The surface that this nanobody covers is a stretch of helix rich in basic side chains, together with a neighbouring loop. It belongs to a helix-turn-helix type 11 domain-containing protein from Desulfobacterales. All structures here are predicted, and every binding outcome is scored from those models rather than measured.

Target sequence: MSMDQLNKIKEILENHVGKENQISSGDIGPQIGIQEDATHVQVRNLIREAIEKLRIPIGGSSRGYYLIKDEAELKQYTDSIDKRMEKMKKRKEIIEQAFDEYY

Starting nanobody: QVQLQESGGGLVQPGGSLRLSCAASGSTFGIDDMGWYRQAPGKQRELVAAIDYAGNTEYADSVKGRFTISRDNAKNTVYLQMNSLKPEDTAVYYCTAWDLFSGELYWGQGTQVTVSS

Co-folded model of the target and the binder:
Amino acid sequence: MSMDQLNKIKEILENHVGKENQISSGDIGPQIGIQEDATHVQVRNLIREAIEKLRIPIGGSSRGYYLIKDEAELKQYTDSIDKRMEKMKKRKEIIEQAFDEYY
Amino acid sequence: QVQLQESGGGLVQPGGSLRLSCAASGSTFGIDDMGWYRQAPGKQRELVAAIDYAGNTEYADSVKGRFTISRDNAKNTVYLQMNSLKPEDTAVYYCTAWDLFSGELYWGQGTQVTVSS
Repeated sequence: MSMDQLNKIKEILENHVGKENQISSGDIGPQIGIQEDATHVQVRNLIREAIEKLRIPIGGSSRGYYLIKDEAELKQYTDSIDKRMEKMKKRKEIIEQAFDEYY
Repeated sequence: QVQLQESGGGLVQPGGSLRLSCAASGSTFGIDDMGWYRQAPGKQRELVAAIDYAGNTEYADSVKGRFTISRDNAKNTVYLQMNSLKPEDTAVYYCTAWDLFSGELYWGQGTQVTVSS
């Protein structure tokens, strides 16, 4: 994956600010030269790299990707992640307790 | 892999109600957004409603006040309560589920909703 593609991702998402202005993987791919069936995988990988390497606060949903515009949107995005993390933590605690009780 | 099982479509008179259901199975741990799109003959597919794992909802303007989306996280199931149905609501309704970790979007096979007198 090239730095040119990552910078294109940045440029595209700067025109898609906020959850109301999302752009789909299918619309991103052609704009960065991705036109094969792998566009969804490649686009998703590029989005992850853009967040990690370019430090762009990109949100995602079933409707596509957007630039997170403010703290309210950030909280909305991270709340979903936090609920997943809490579910994993609870599952771990239950298994640990069950092991201790069984033996 | 995630499989989506839709139910609840059918024929209904204007002003009537239907409740759509969609259960996700398979590798569902990362499923966040679930929702409904619809496609009428000759039209582009459009979002109807979406709900994330935390319970935040979004609706198309054309269905606000008439449709209600909800979910049961324990069952990985999303519901669409459709009230005050209009002929304009006639479409194939597709369930969707979005995996937060992979970014993959899964689609159901679609269920027909027909509103006709």

Residues are numbered sequentially along each chain, without an antibody numbering scheme. At the start, the binder's CDR1 and CDR2 loops lie along the target helix between Q76 and M88. Binder D33, E58 and W98 meet the target's G60 to R63 segment, and CDR3 also reaches target I81 and R44. Each round modifies the best design so far, called the reference, and is compared with it.

## Round 1

F29W, D33Y and Y53E together are predicted to weaken binding greatly. The variant has no reliable pose, so only the old contacts can guide us. Binder D33 hydrogen-bonds to target S62 and pairs with R63, while F29 and Y53 rest on the target helix. Disturbing all three may remove too much support, and the starting design remains the reference.

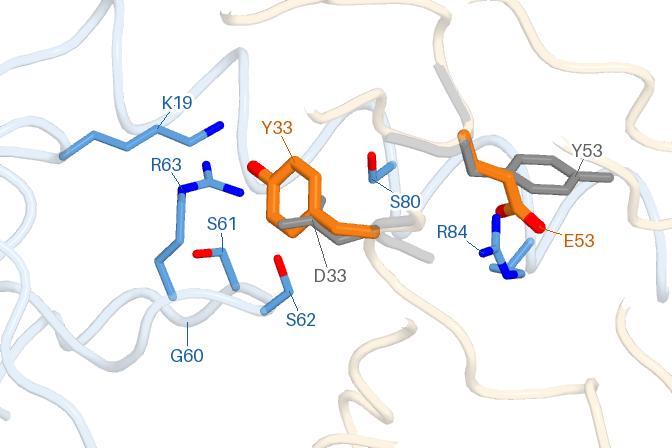
D33Y and Y53E are laid onto the earlier pose near target S62, R63 and R84, with old side chains gray, new ones orange and target residues blue. These views use one predicted model apiece and draw its polar contacts as dashes; the text goes by what most predictions agree on, which may be fewer bonds.

## Round 2

With F29E, N56L and E58V, predicted affinity falls, and the set is dropped. Again the model cannot place the binder with confidence. Plausible costs are a charge replacing the ring that lies on target M88, and a valine that cannot form binder E58's salt bridge to target R63.

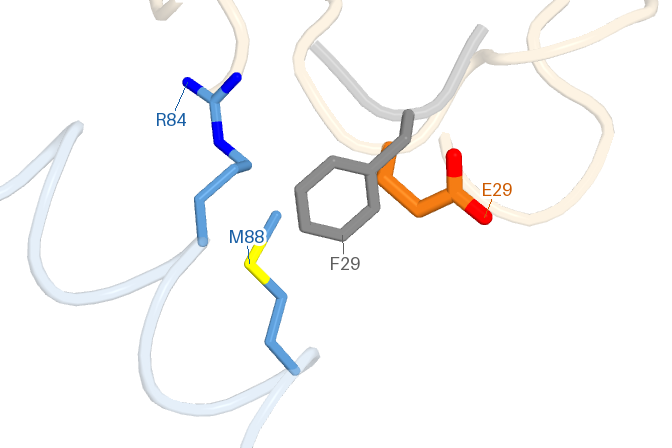
F29E is shown with target R84 and M88.

## Round 3

D33E alone is predicted to strengthen binding greatly, and this design becomes the reference. Glutamate keeps the hydrogen bonds to the side chain and backbone of target S62, but gives up the S61 contact and the R63 salt bridge. Meanwhile, binder framework residue Y37 gains packing and a hydrogen bond with S62, and binder E58 pairs with target K19. The extra methylene probably lets the surrounding residues settle better against the loop.

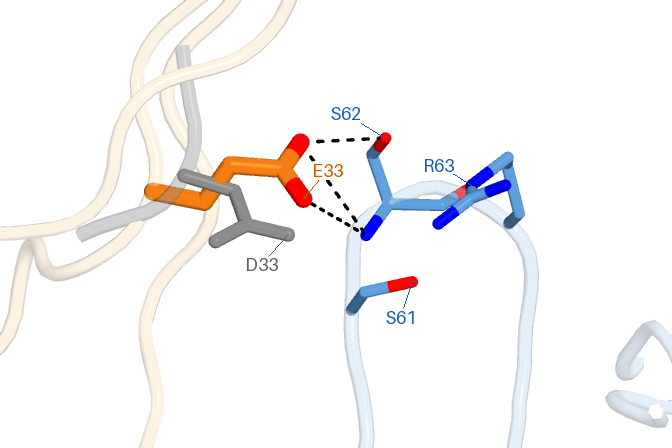
D33E is shown with target S61, S62 and R63.

## Round 4

The combination G30S, I31L, Y53R and L105T is far inferior by the score and is discarded. Binder R53 brings a positive charge close to target R84 and K87, where repulsion is likely. The shorter T105 only grazes target S62, and binder E33 and Y37 stop packing there too. A new backbone hydrogen bond from binder S30 to R84 apparently cannot compensate.

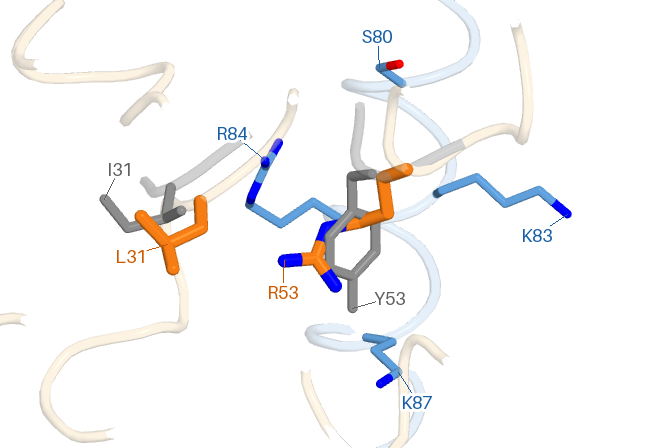
Y53R and I31L are shown with target S80, K83, R84 and K87.

## Round 5

Predicted binding is reduced by L105N on its own, so leucine stays. The asparagine still lies against target S62 and adds a hydrogen bond to its backbone, but binder E33 loses its packing on that serine. In this setting, the new bond may not repay the disturbance to a neighbour.

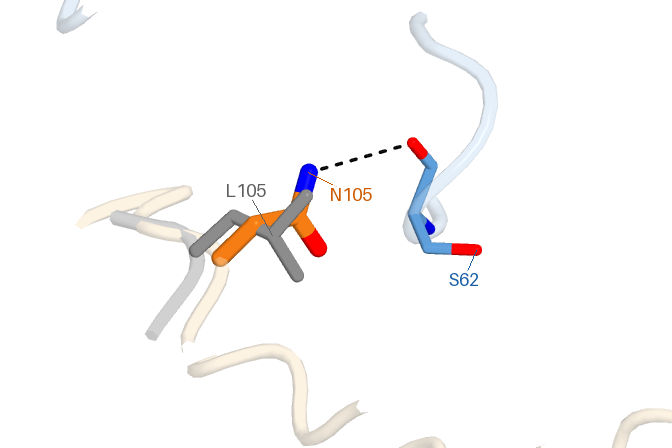
L105N is shown with target S62.

## Round 6

G30S, Y53F and W98R are predicted to destabilize the complex severely, leaving the reference unchanged. No trustworthy pose emerges. W98R is a natural suspect, though it is not isolated: the tryptophan covers target G60, S61 and S62, and arginine replaces that broad ring with a positive charge facing an already basic surface.

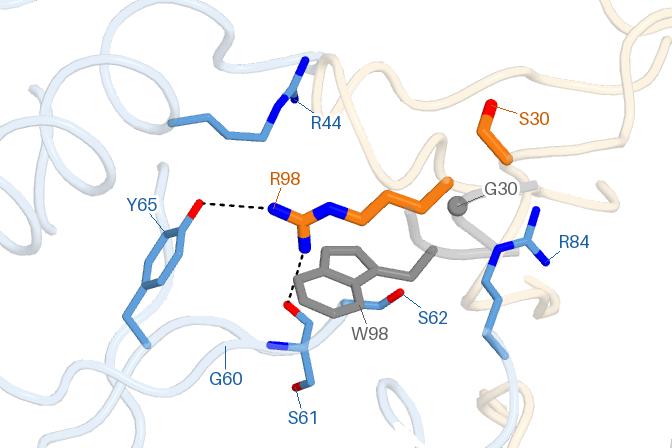
W98R and G30S are shown with target G60, S61, S62 and R84.

## Round 7

N56H, E58D and L100I raise predicted affinity, and all three enter the reference. Where binder N56 only brushed target Q76, histidine packs on Q76 and D79 and hydrogen-bonds to D79. Binder D58 retains the salt bridge to target R63 but loses the one to K19, and I100 sits on target Y77 and I81 as leucine did. Binder A54 loses its contacts with target S80. Histidine offers the most visible gain, but the credit belongs to the set.

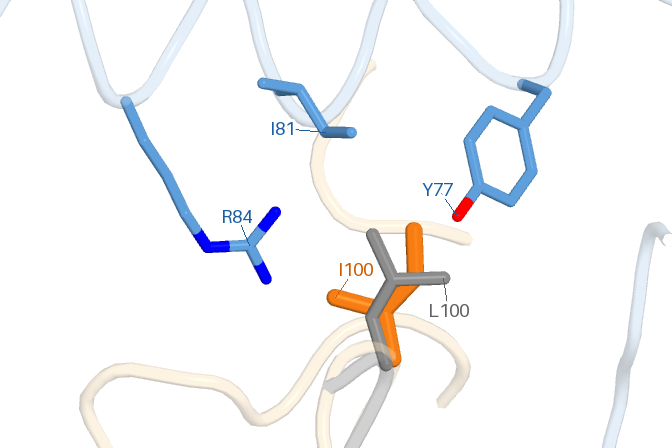
L100I is shown with target Y77, I81 and R84.

## Round 8

After Y53N, S102T and G103E, predicted affinity falls sharply, and none is kept. Binder E103 gains contacts with target R44 and Y65, but N53 no longer packs on target K83. Binder D32 also loses its salt bridge to target R84, while the binder's R71 comes close to that same positive charge. Poorer charge matching may outweigh the gains in CDR3.

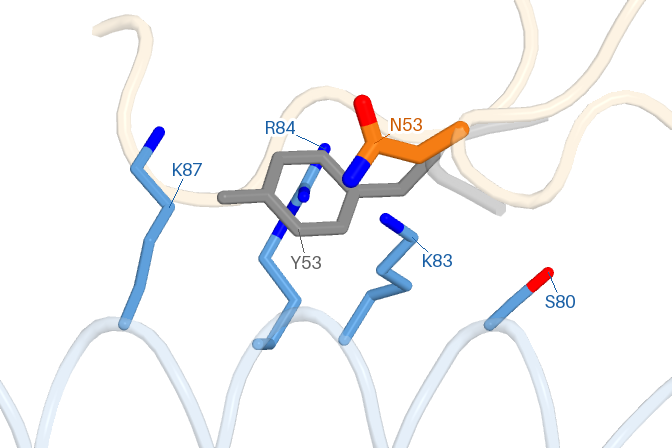
Y53N is shown with target S80, K83, R84 and K87.

## Round 9

A54V, D58S, I100S and G103N are predicted to weaken binding substantially, so the reference stands. Serine at binder position 58 cannot form a salt bridge with target R63. Serine at 100 trades hydrophobic packing on target Y77 and I81 for a hydrogen bond to R84. The bulkier V54 shifts from target D79 to S80 and K83, and binder H56 loses its D79 bond. Any of these could contribute.

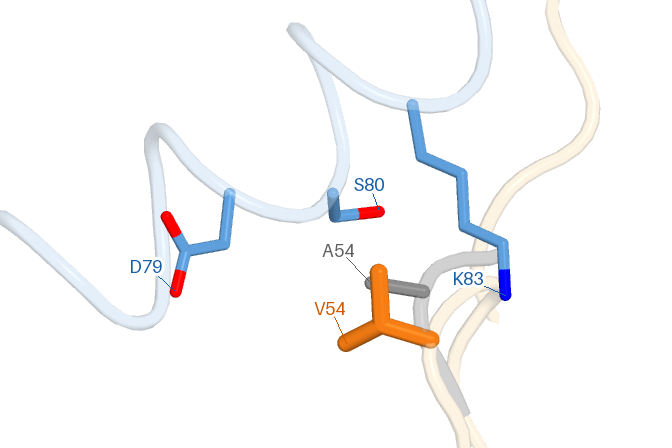
A54V is shown with target D79, S80 and K83.

## Round 10

A design carrying G30Y, D52A, Y53D and I100V is far inferior by the score and is set aside. Binder D53 does form a salt bridge with target K87. However, V100 leaves target Y77 and I81 for R84, binder residues 29 and 30 lose their backbone bonds to R84, and binder Y37 loses hold of target S62. One favorable charge pair seems insufficient against such scattered losses.

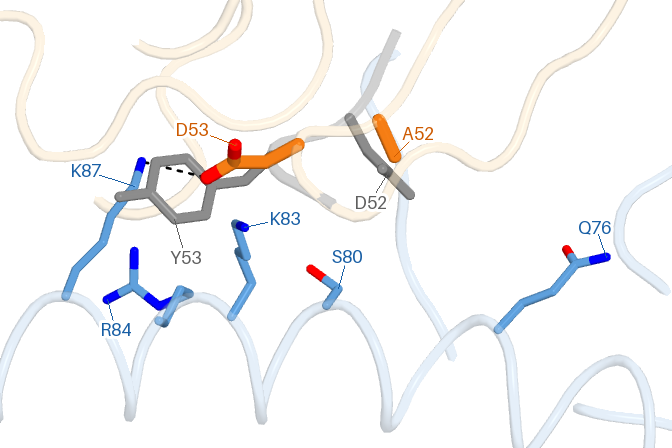
Y53D and D52A are shown with target Q76, S80, K83, R84 and K87.

## Round 11

Y53N by itself greatly reduces predicted binding, and tyrosine is retained. The asparagine still touches target K83 and R84, and binder F101 gains packing on R84, so the contacts do not explain the drop. Perhaps the small amide, forming no hydrogen bond in this pose, covers those long side chains less well than a ring.

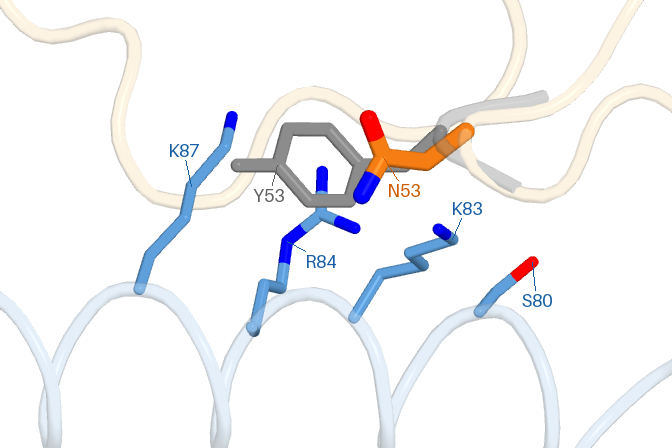
Y53N is shown with target S80, K83, R84 and K87.

## Round 12

G30N, Y53N, G103S and L105N together are predicted to stabilize the complex, and the variant becomes the reference. Binder N53 now hydrogen-bonds to both the backbone and side chain of target S80. Binder S103 bonds to target H40 and Y65, N105 to the backbone of target S62, and N30 keeps the backbone bond to target R84. Binder F29 spreads onto target K87 and R91, although F29 and I31 lose their bonds to R84, and D32 its bond to S80.

Y53N and L105N each lowered predicted affinity alone. Their effect evidently depends on context, perhaps because replacing the two glycines lets the loops sit differently.

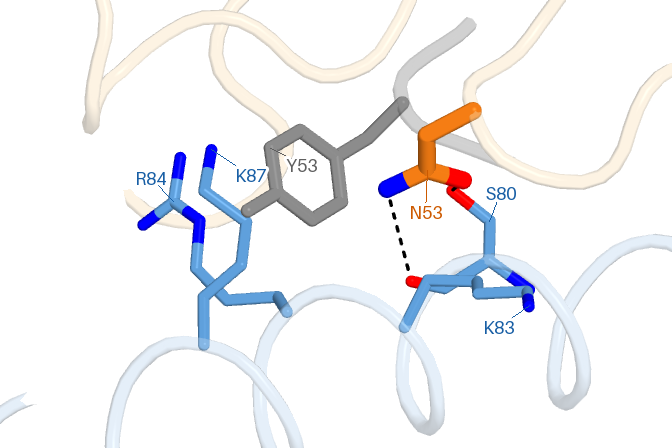
Y53N is shown with target S80, K83, R84 and K87.

## Round 13

The single substitution D32P is predicted to destabilize the complex markedly and is not adopted. Proline removes the salt bridge to target R84, and binder F29 and N30 lose contacts with that arginine as well. Both the missing charge and proline's constraint on the backbone could unsettle CDR1.

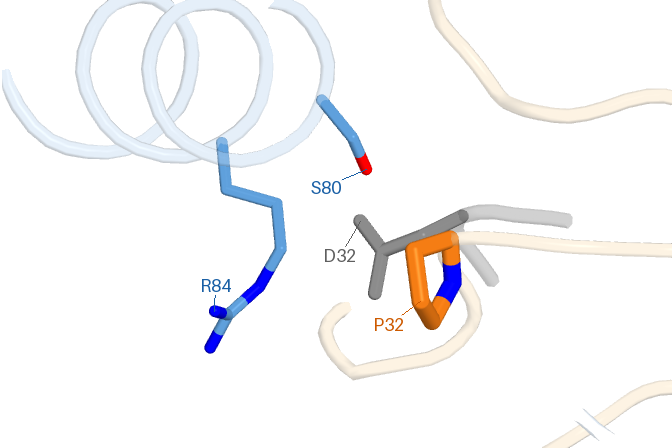
D32P is shown with target S80 and R84.

## Round 14

With F29I, N30H and S103Q, predicted binding is essentially unchanged, and the reference is kept. Binder I29 packs only on target M88, where phenylalanine also covered R84, K87 and R91, and H30 hardly meets R84. In exchange, binder Q103 packs on target H40 and Y65 and bonds to the backbone of S61 and G64, while binder E33 pairs with target R63. Gains and losses appear to cancel.

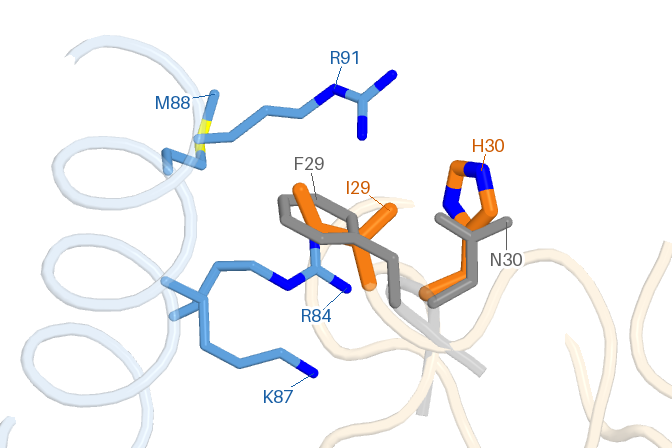
F29I and N30H are shown with target R84, K87, M88 and R91.

## Round 15

Predicted affinity drops steeply with F29Y, D99E, I100V and S103T, which are all discarded. Each looks conservative, yet the pose becomes too uncertain to read. In the reference, binder D99 pairs with target R84, I100 fits against target Y77, S80 and I81, and the other two also make direct contacts. Small changes in shape may add up across such sites.

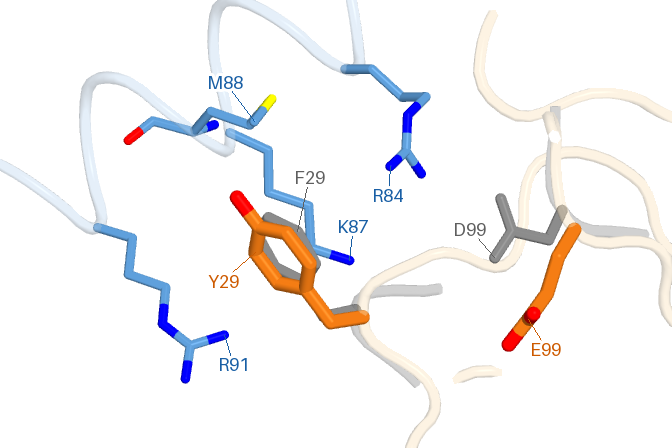
F29Y and D99E are shown with target R84, K87, M88 and R91.

## Round 16

D32W, D99P, F101N and E104S give a design far inferior by the score, so the reference holds. Both salt bridges to target R84 disappear: binder W32 packs on target S80 and I81 instead, and P99 makes no lasting contact. Binder Y37 and W98 also lose hydrogen bonds to the target loop. Stripping R84 of its acidic partners is a likely cost, consistent with round 13.

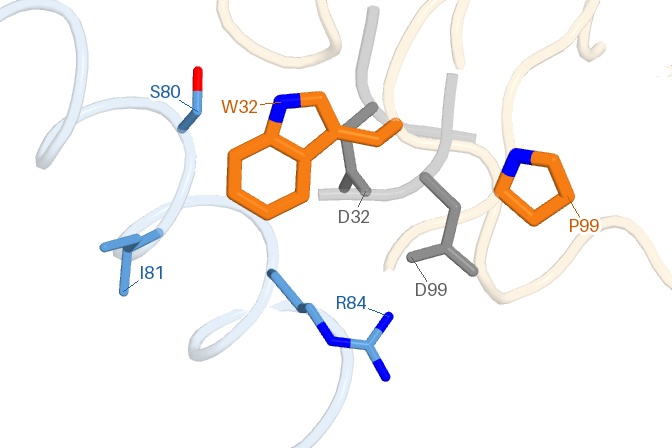
D32W and D99P are shown with target S80, I81 and R84.

## Round 17

D52T, N53Y and H56N are predicted to weaken binding considerably and are not carried forward. Tyrosine returns to target K83 and R84 at the expense of N53's bonds to S80, while binder N56 loses the bond to target D79. Binder T52, D32 and A54 pick up bonds to S80, but F29 loses contact with target K87 and its packing on R84. Restoring two original residues seems a poor match for the remodelled interface.

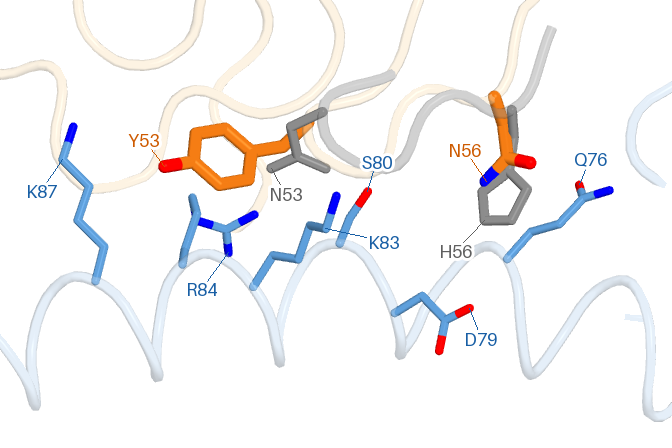
N53Y and H56N are shown with target Q76, D79, S80, K83, R84 and K87.

## Round 18

N30Y leaves predicted binding about the same, and asparagine stays. Binder position 30 bonds to target R84 through its backbone, which tyrosine can do equally well. The loss of a backbone bond from binder S102 to target H40 has no evident cost.

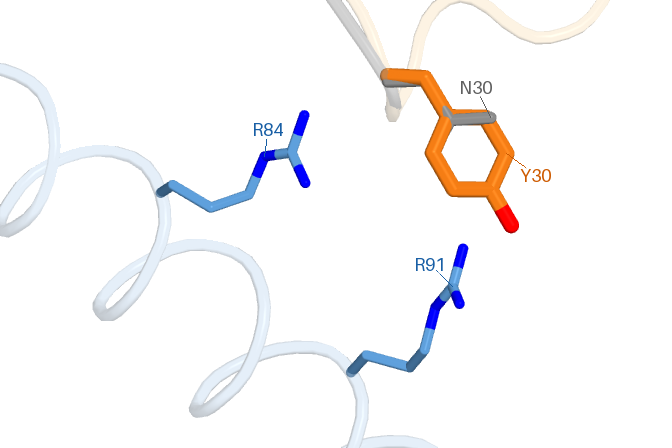
N30Y is shown with target R84 and R91.

## The final design

The round 12 design is the best overall, with a confidently modelled interface and predicted binding far stronger than at the start. It carries G30N, D33E, Y53N, N56H, E58D, L100I, G103S and L105N.

Final sequence: QVQLQESGGGLVQPGGSLRLSCAASGSTFNIDEMGWYRQAPGKQRELVAAIDNAGHTDYADSVKGRFTISRDNAKNTVYLQMNSLKPEDTAVYYCTAWDIFSSENYWGQGTQVTVSS

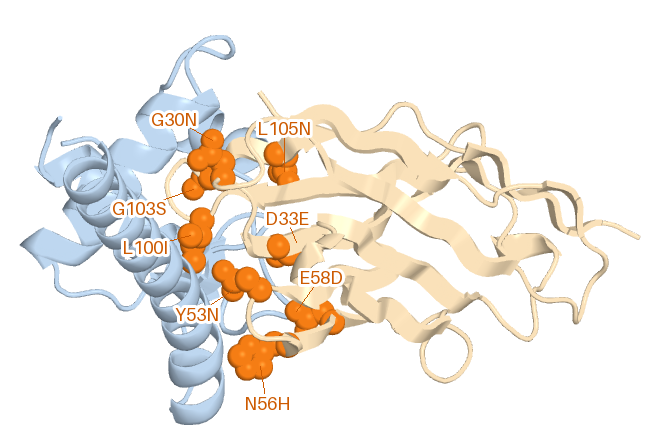
The whole final complex is shown with the target pale blue, the binder pale orange and side chains that differ from the start as orange spheres.

## What this target wants

The predictions favor acidic side chains facing the target's basic residues: binder D32 and D99 at R84, and D58 at R63 and K19. At the target's G60 to S62 segment, they favor glutamate over aspartate at binder position 33, accompanied by Y37 and the broad ring of W98. Hydrophobic contact comes from binder I100 on target Y77 and I81, and from F29 around target M88.

Polar side chains complete the modelled interface, with binder H56 at target D79, N53 at S80, S103 at H40 and Y65, and N105 at the S62 backbone. The asparagines at 53 and 105 are favored only as part of their combination. Binder position 30, which bonds through its backbone, tolerates tyrosine as well as asparagine.

The predictions argue against proline at binder position 32. With less certainty, since these changes came in groups, they also disfavor positive charge near target R84 and K87, removing the acid at binder position 58, replacing W98 with arginine and shrinking I100. An added hydrogen bond or salt bridge is best judged alongside the neighbouring contacts it displaces.